The target is a cupin domain-containing protein from Hyphomicrobiales.

Target sequence: MYPINYSKFAYYKIDNDDLDSVEPKPIDFLGGGLHRMVGVGIEEPCCQVVFEDFFPGHEYKWTTWVDQLDFVTSGKAEITFYQPPSLEEKRTVLVEAPCIYLIPRGTPLVWKVIGDEVFRHFSFDVPHPQFPSDLAKSVKAKRAAAK

Starting minibinder sequence: MSLEDYLREYEGVPDEDVDYYPIAMAEFILKDVMQVDDVSEYANSKSVEELQELFENYGAKISKKNVRLFIEYVQ

In silico complex, binder last:
Amino acid sequence: MYPINYSKFAYYKIDNDDLDSVEPKPIDFLGGGLHRMVGVGIEEPCCQVVFEDFFPGHEYKWTTWVDQLDFVTSGKAEITFYQPPSLEEKRTVLVEAPCIYLIPRGTPLVWKVIGDEVFRHFSFDVPHPQFPSDLAKSVKAKRAAAK
Amino acid sequence: MSLEDYLREYEGVPDEDVDYYPIAMAEFILKDVMQVDDVSEYANSKSVEELQELFENYGAKISKKNVRLFIEYVQ
Repeated sequence: MYPINYSKFAYYKIDNDDLDSVEPKPIDFLGGGLHRMVGVGIEEPCCQVVFEDFFPGHEYKWTTWVDQLDFVTSGKAEITFYQPPSLEEKRTVLVEAPCIYLIPRGTPLVWKVIGDEVFRHFSFDVPHPQFPSDLAKSVKAKRAAAK
Repeated sequence: MSLEDYLREYEGVPDEDVDYYPIAMAEFILKDVMQVDDVSEYANSKSVEELQELFENYGAKISKKNVRLFIEYVQ
């Protein structure tokens, strides 16, 4: 049983203007297409929440290193999932607002925004807002010990 | 926006840890995603260019310098 954190209640009232007001920019590590994002003030050891847009025609490759739960509020995308340990076995799913889906950790994918609407979603990294940092710390500690 | 900028600004990763992310991602892909039996043997059986292309096919853009560091890491 893990402890309960009674001192921290996190709340975000959804407001599209929070994201609409952000100037879109290319995002290099996700295919270079136009993107924007804002933190919603929910940052816990057990989860991280991001509110973000991917613009029409944006396509990228990614392998999730977290369990990613998405709540889509606008737009649609084609997601091609691959079945490890190779990139030969695949399936393509259409996701369309409003929807929720989960992409398991370690899933290689190609993500493609389709249609003329911005693909707007909340992305929840569950259960691990520290996972990328923990991986990097593990590599750092292992290299230090080898000296 | 680069991955390094993203990690610093949105994930809160300290500057000294950012450089280890490409190595951690390379290990994650080979060990956990591809589930290779011997990561060291696999990495040594490939050229730097072959590993870089493999990682890019998984959506991980890893420089040749960092692929070399990864190969050293798994020795």

All structures and outcomes are computed rather than measured, with the effect of each change judged from a prediction of the interface.

## Round 1

With Glu16Gln, Ala24Leu and Met34Gln, the binder ranks far worse than its parent, the starting design. In the parent, Ala24 on helix 2 rests against target Leu135, while Glu16 and Met34 only graze target Lys140 and Pro85, respectively. The variant cannot be placed reliably on the target, so its contacts cannot show which mutation is responsible.

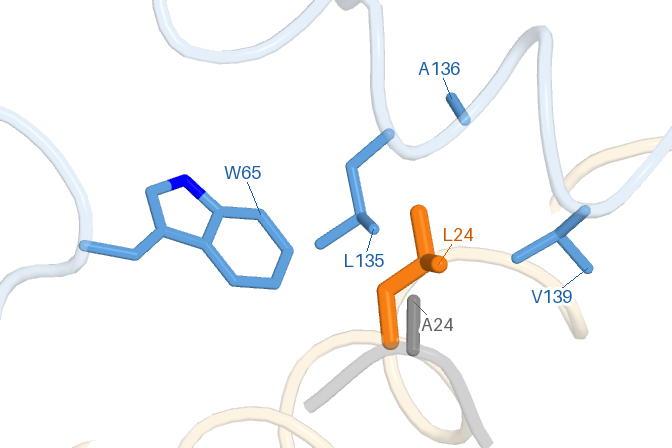
Ala24Leu beside target Trp65, Leu135, Ala136 and Val139, with the old side chain gray, the new one orange and target residues blue. Each close-up shows one of several predicted models, with close polar atoms joined by dashes; the text goes by what most predictions agree on, which may be fewer bonds.

## Round 2

Glu11Val, Tyr20Glu and Lys61Met together rank better, and this variant becomes the parent. On binder helix 1, Val11 removes a negative charge from beside target Asp125 and lies against target Pro129 and Gln130. Glu20 keeps the tyrosine's contacts with target Ala136, Val139 and Lys140 and forms a salt bridge to Arg143. Met61, in a binder loop, reaches target Phe29 and Lys61, where the lysine had no stable partner. Better charge matching and added nonpolar contact probably outweigh the lost salt bridge between binder Asp32 and target Arg105, although no mutation is tested alone.

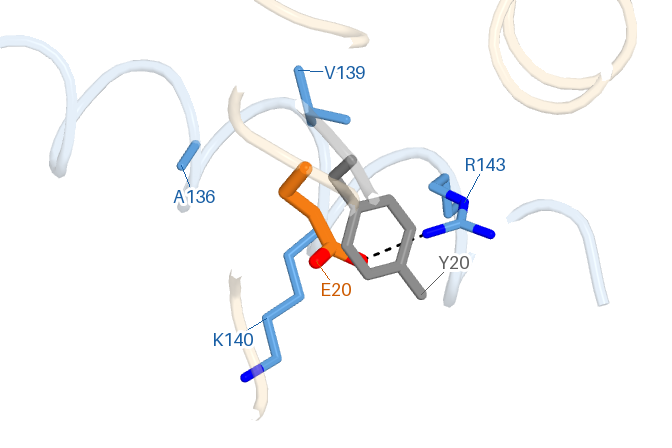
Tyr20Glu with target Ala136, Val139, Lys140 and Arg143.

## Round 3

The pair Ser2His and Tyr10Leu ranks far worse and is dropped. Binder Tyr10 lies against target Met37 and hydrogen-bonds through its backbone to target Gln48, while Ser2 only brushes the target. Neither replacement holds a contact, and binder Met1 loses its backbone hydrogen bonds to target Pro26, Asp28 and Phe29, suggesting that the N-terminal segment has shifted.

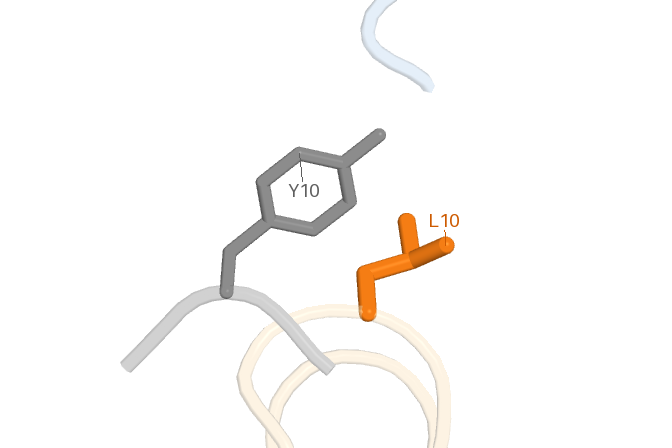
Tyr10Leu, with the old binder laid onto the new pose and no target residue near enough to draw.

## Round 4

Tyr6Phe with Asp17Asn ranks worse, leaving the parent unchanged. Binder Phe6 keeps the ring contact with target Phe29 and adds Met37. The neutral Asn17, however, cannot form the aspartate's salt bridge to target Lys140. That loss is a plausible cause, though binder Met1 also lets go of target Phe29, and binder Leu7 of target Trp65.

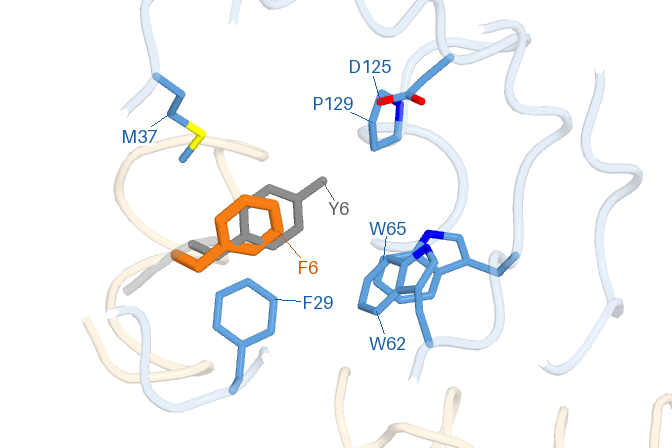
Tyr6Phe among target Phe29, Met37, Trp62 and Trp65.

## Round 5

Combining Ser2Asn, Glu20Ser and Phe28Gly gives a design that ranks far worse and is discarded. No dependable binding arrangement is predicted. Serine lacks the charge that pairs binder Glu20 with target Arg143, and glycine has no side chain to replace binder Phe28 against target Trp65 and Gly106. Glycine may also destabilize helix 2.

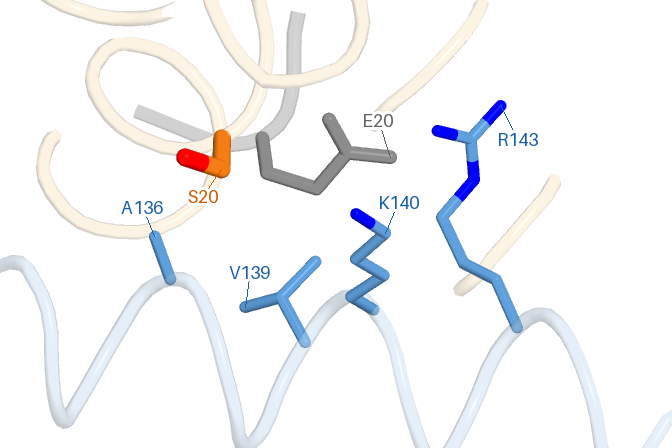
Glu20Ser, with the variant laid onto the parent's pose beside target Ala136, Val139, Lys140 and Arg143.

## Round 6

The variant carrying Ser2Leu, Tyr58Ala, Met61Phe and Leu69Pro ranks worse and is not kept. On binder helix 4, Ala58 retains a backbone hydrogen bond to target Thr63 but loses the tyrosine's hydrogen bond to target Pro85 and its contact with Leu87. Binder Leu2 settles against target Asp28, and Phe61 gains target Leu30. These gains apparently fail to offset the missing tyrosine or the strain of a proline in helix 5.

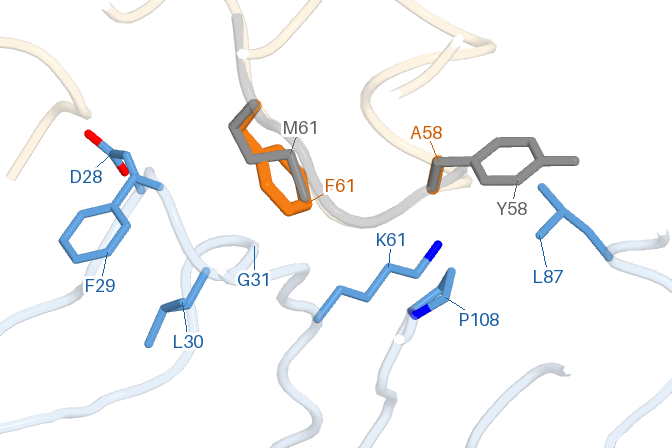
Met61Phe and Tyr58Ala near target Phe29, Leu30, Lys61, Leu87 and Pro108.

## Round 7

Met1Arg, Ala24Leu, Met25Leu and Asn57Asp rank better as a set, and all are carried forward. The larger Leu24 reaches beyond target Leu135 to Phe131 and Val139, plausibly filling a nonpolar space that alanine leaves open. Binder Leu25 stays on target Trp65, Asp57 remains peripheral, and Arg1 keeps the backbone hydrogen bonds while losing methionine's side-chain contacts. Leu24 is the likeliest contributor, and its presence here suggests that the result of round 1 involves the mutations that accompany it there.

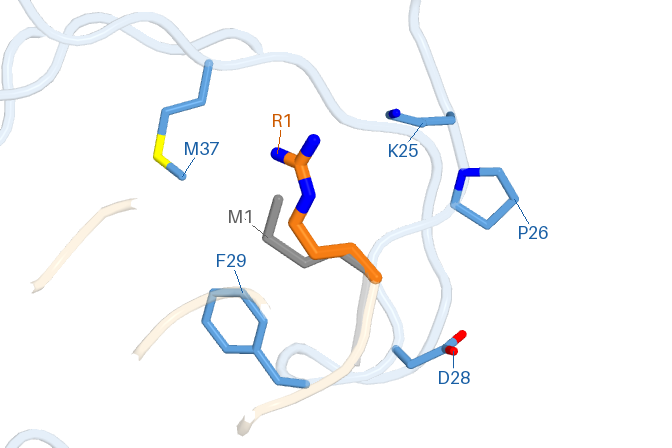
Met1Arg beside target Pro26, Asp28, Phe29 and Met37.

## Round 8

With Phe28Glu, Val33Tyr, Leu69Asn and Val74Leu, the design ranks far worse, and the parent stands. The variant's position on the target is uncertain. In the parent, Phe28 covers target Trp65 and Gly106, and Val33 fits against target Pro84 and Gly106. A charge and a bulky ring may suit this patch poorly, although replacing binder Leu69, which touches target Arg143, could also matter.

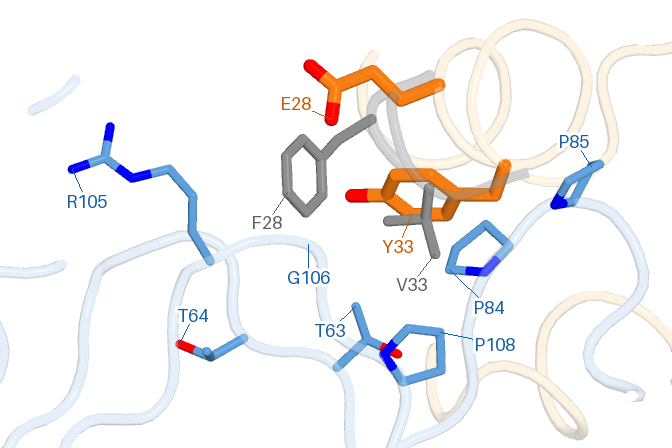
Val33Tyr and Phe28Glu near target Thr63, Pro84, Arg105 and Gly106.

## Round 9

Asp19Ser, Leu24Gln and Gln75Leu rank far worse and are set aside. Binder positions 19 and 75 make little or no contact before or after. Gln24 keeps target Leu135 and touches Trp65, but gives up Phe131 and Val139. A polar amide is probably a poor fit among these nonpolar side chains. Farther away, binder Arg1 loses its backbone bonds to target Asp28 and Phe29.

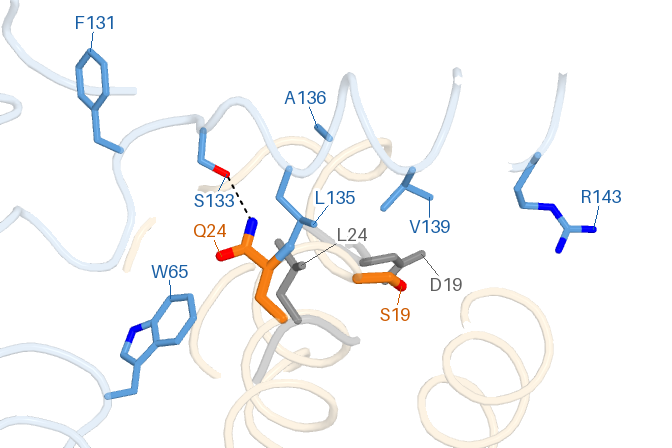
Leu24Gln and Asp19Ser with target Trp65, Phe131, Leu135, Val139 and Arg143.

## Round 10

Introducing Tyr6Ser, Ile23Glu and Asp57Phe makes the design rank far worse, so the parent is retained. The prediction yields no trustworthy complex. In the parent, Tyr6 meets target Phe29, and Ile23 lies against target Val139 and Arg143. Removing the ring and charging a nonpolar position may undo both contacts, while the effect of the peripheral Phe57 is unknown.

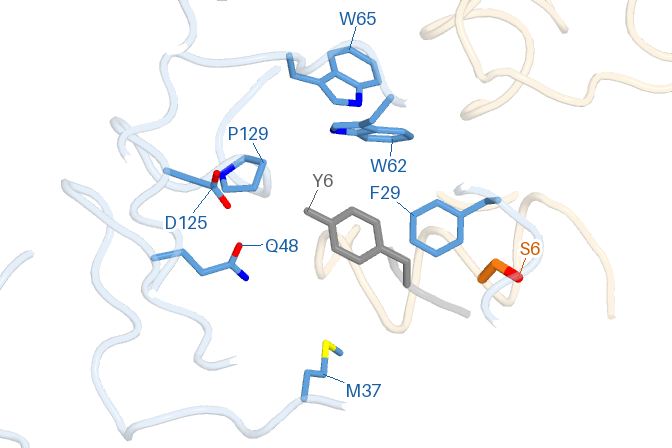
Tyr6Ser among target Phe29, Met37, Trp62 and Trp65.

## Round 11

Arg1Met with Pro22Val ranks better and gives the new parent. The restored Met1 again lies against target Phe29 and Met37, keeping backbone bonds to Asp28 and Phe29 though not Pro26. Binder Val22 makes no lasting target contact, but replacing proline may make helix 2 more regular. Elsewhere, binder Tyr6 gains target Trp62, Tyr21 hydrogen-bonds to target Ser133, and Tyr73 reaches target Arg143. Either mutation, or both, could account for the gain.

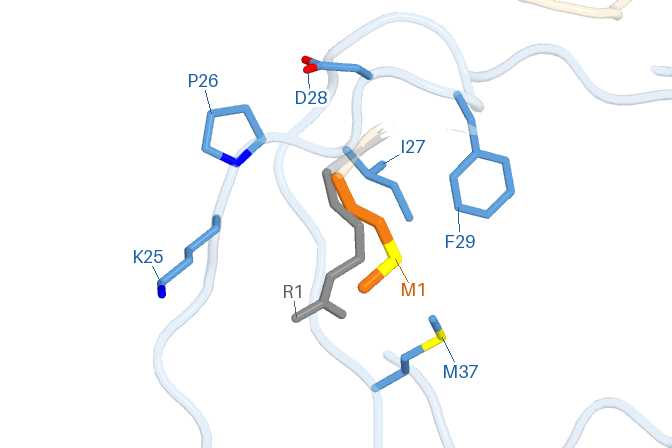
Arg1Met beside target Pro26, Asp28, Phe29 and Met37.

## Round 12

The combination of Val11Glu, Glu20Asp and Met61Lys ranks far worse and is dropped. Binder Glu11 hydrogen-bonds to target Gln48 but again puts a negative charge near target Asp125. The shorter Asp20 keeps the salt bridges to target Lys140 and Arg143 while losing Ala136. Binder Lys61 pairs with target Asp28 and leaves target Lys61. The new polar interactions seem not to compensate for charge repulsion and lost packing.

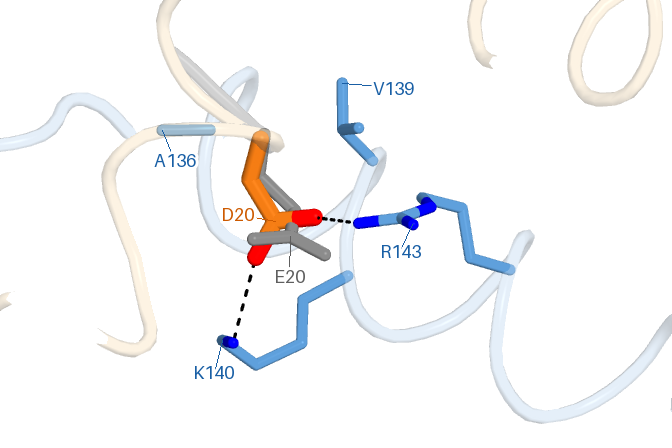
Glu20Asp with target Ala136, Val139, Lys140 and Arg143.

## Round 13

Glu9Arg, Glu20Asp, Gln35Lys and Met61Lys rank worse, and none is kept. Here binder Asp20 preserves the glutamate's contacts, Lys35 stays on target Pro85, and Arg9 only skims target Met37. The clearest loss is at binder position 61, where lysine merely grazes target Phe29. Round 12 shares Glu20Asp and Met61Lys yet falls further, which hints at an added cost from Val11Glu without isolating it.

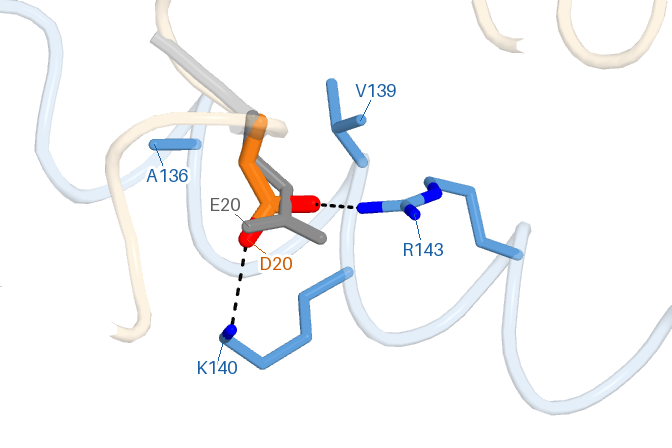
Glu20Asp beside target Ala136, Val139, Lys140 and Arg143.

## Round 14

Pairing Phe28Trp with Tyr73Asn ranks far worse, leaving the parent in place. Binder Trp28 keeps target Trp65 and Gly106 and adds Thr63 and Thr64, but its neighbor Ile29 loses target Thr63. On helix 5, Asn73 gives up nearly all of the tyrosine's contact with target Val139, Lys142 and Arg143. Losing that ring, crowding by the larger tryptophan, or both could explain the drop.

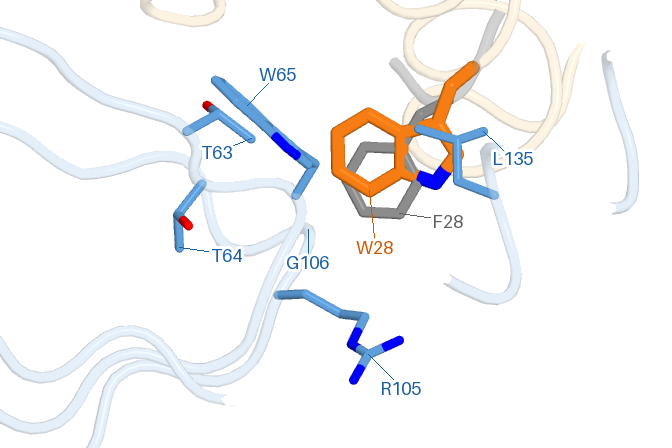
Phe28Trp near target Thr63, Thr64, Trp65 and Gly106.

## Round 15

A design with Leu24Lys and Val33Ser ranks far worse and is discarded. Binder Lys24 retains target Leu135 but loses Ala136 and Val139. Ser33 trades valine's fit against target Pro84, Gly106 and Pro108 for a hydrogen bond to the Gly106 backbone. Both mutations put polar groups on largely nonpolar surfaces, where the cost of shedding water is probably not repaid.

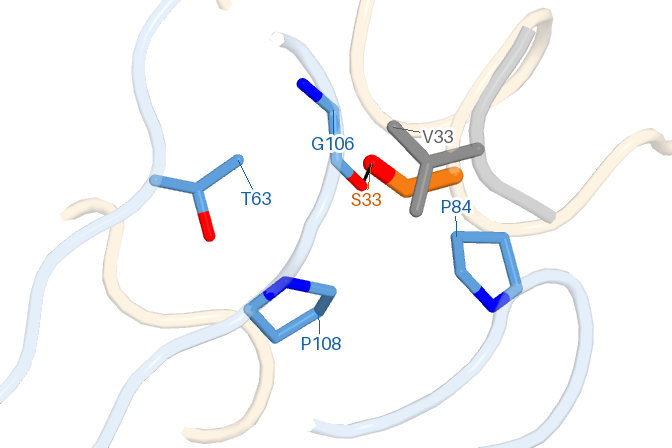
Val33Ser with target Thr63, Pro84, Gly106 and Pro108.

## Round 16

Met1Lys and Phe28Glu together rank far worse and are not carried forward. Binder Lys1 loses methionine's backbone bonds and side-chain contacts. Glu28 forms a salt bridge to target Arg105 but leaves Trp65 and Gly106. Helix 1 appears to shift, since binder Leu3 and Leu7 lose target Trp62 and Trp65, respectively, while Tyr10 finds new partners. The salt bridge seems a poor exchange for these losses.

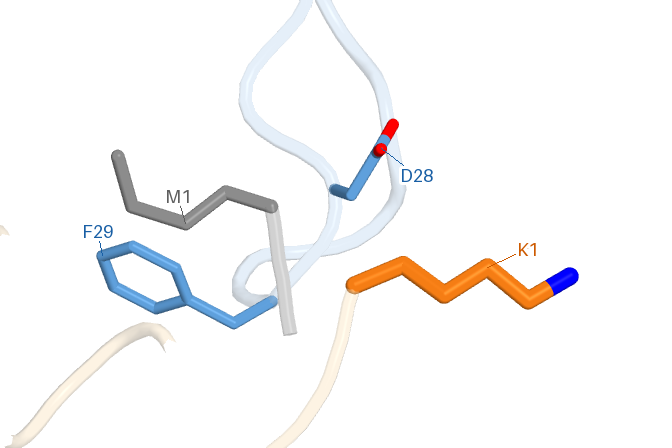
Met1Lys near target Asp28 and Phe29, with the old binder laid onto the new pose.

## Round 17

With Leu7Lys, Glu16Leu and Phe28Leu, the binder ranks far worse, and the parent is kept. No reliable placement emerges for the variant. Binder Leu7 and Phe28 both touch target Trp65 in the parent, so adding a charge and removing a ring may disrupt the packing around it. Binder Glu16 bonds to target Lys140 through its backbone, which leucine could in principle preserve.

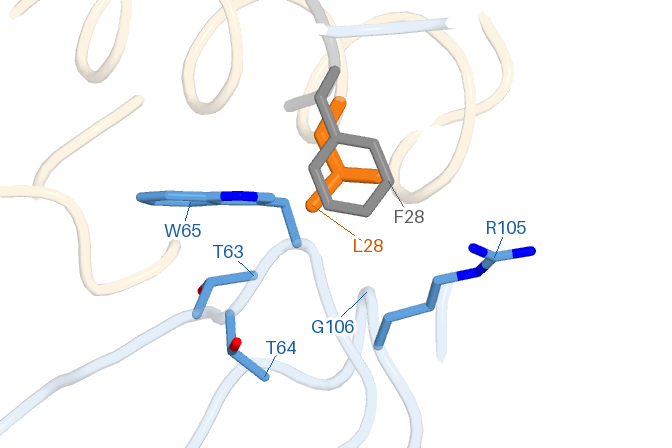
Phe28Leu near target Thr63, Trp65, Arg105 and Gly106.

## Round 18

The set Leu3Val, Tyr21Phe and Leu24Tyr ranks far worse and is dropped. The shorter binder Val3 no longer reaches target Phe29 or Trp62. Phe21 lacks the hydroxyl that bonds to the backbone of target Gln130 and Ser133. Tyr24 holds only target Leu135, perhaps because its ring is too large for the site. Each mutation loses contacts, so the cause cannot be assigned to one.

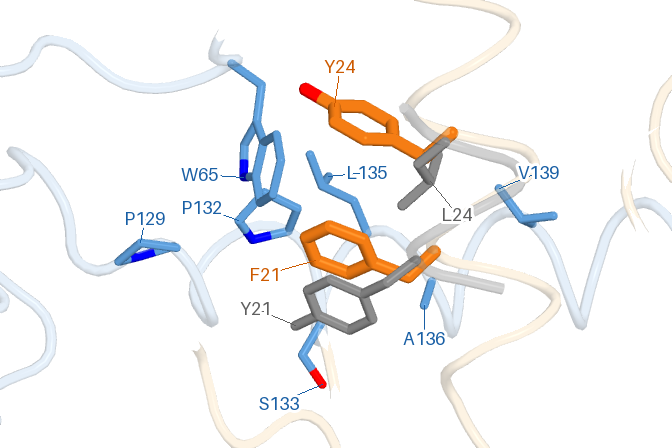
Tyr21Phe and Leu24Tyr among target Trp65, Pro132, Ser133, Leu135 and Val139.

## Round 19

Tyr10Arg, Glu20Tyr and Ile23Val rank worse, and the parent stands. Binder Arg10 keeps contact with target Met37 and Gln48 and adds a salt bridge to Glu43. Tyr20 hydrogen-bonds to target Arg143 but forfeits the salt bridges to it and Lys140, while the smaller Val23 loses target Val139 and Arg143. The losses on helix 2 probably outweigh the new charge pair.

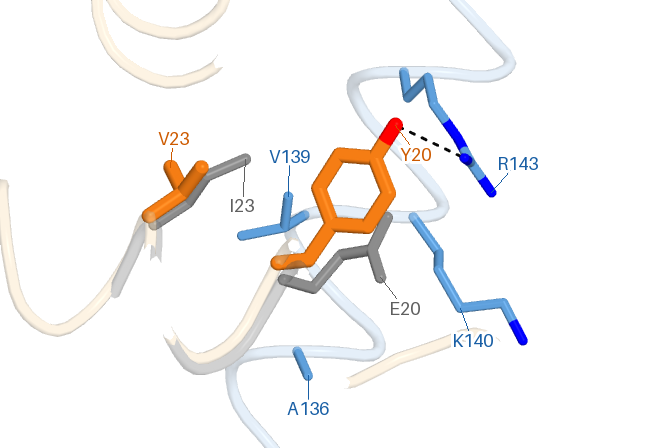
Glu20Tyr and Ile23Val with target Ala136, Val139, Lys140 and Arg143.

## Final design

The design from round 11 is the best overall and ranks far better than the start, with a confidently predicted interface. It carries Glu11Val, Tyr20Glu, Pro22Val, Ala24Leu, Met25Leu, Asn57Asp and Lys61Met, with Met1 restored.

Final sequence: MSLEDYLREYVGVPDEDVDEYVILLAEFILKDVMQVDDVSEYANSKSVEELQELFEDYGAMISKKNVRLFIEYVQ

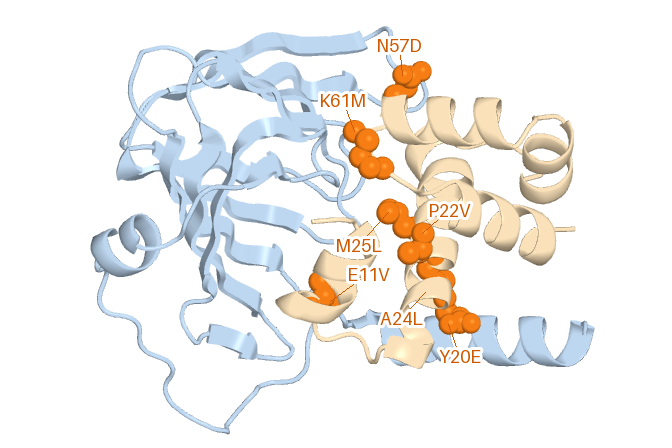
The final complex, with the target pale blue, the binder pale orange and side chains that differ from the start as orange spheres.

## What the predictions favor

Because every round combines mutations, preferences at single positions are inferences. The predictions favor nonpolar cover for target Phe29, Met37, Trp62 and Trp65, supplied by binder Met1, Leu3, Tyr6, Leu7, Tyr10, Leu25, Phe28 and Met61, along with backbone hydrogen bonds at the binder's N-terminus. Size appears to matter: leucine suits position 24, valine suits positions 11 and 33, and every variant that replaces Phe28 ranks far worse.

Along the target helix bearing Lys140 and Arg143, the favored binder offers acidic Asp17 and Glu20, with Ile23, Leu24 and Tyr73 around target Val139. Tyrosines at binder positions 21 and 58 combine ring contact with hydrogen bonds to the target backbone.

The predictions disfavor an acid at binder position 11 near target Asp125, polar or charged side chains at positions 24, 28 and 33, smaller replacements for the contacting aromatic residues, and possibly proline within a helix. They tend to favor keeping close nonpolar contact over trading it for a new salt bridge or hydrogen bond.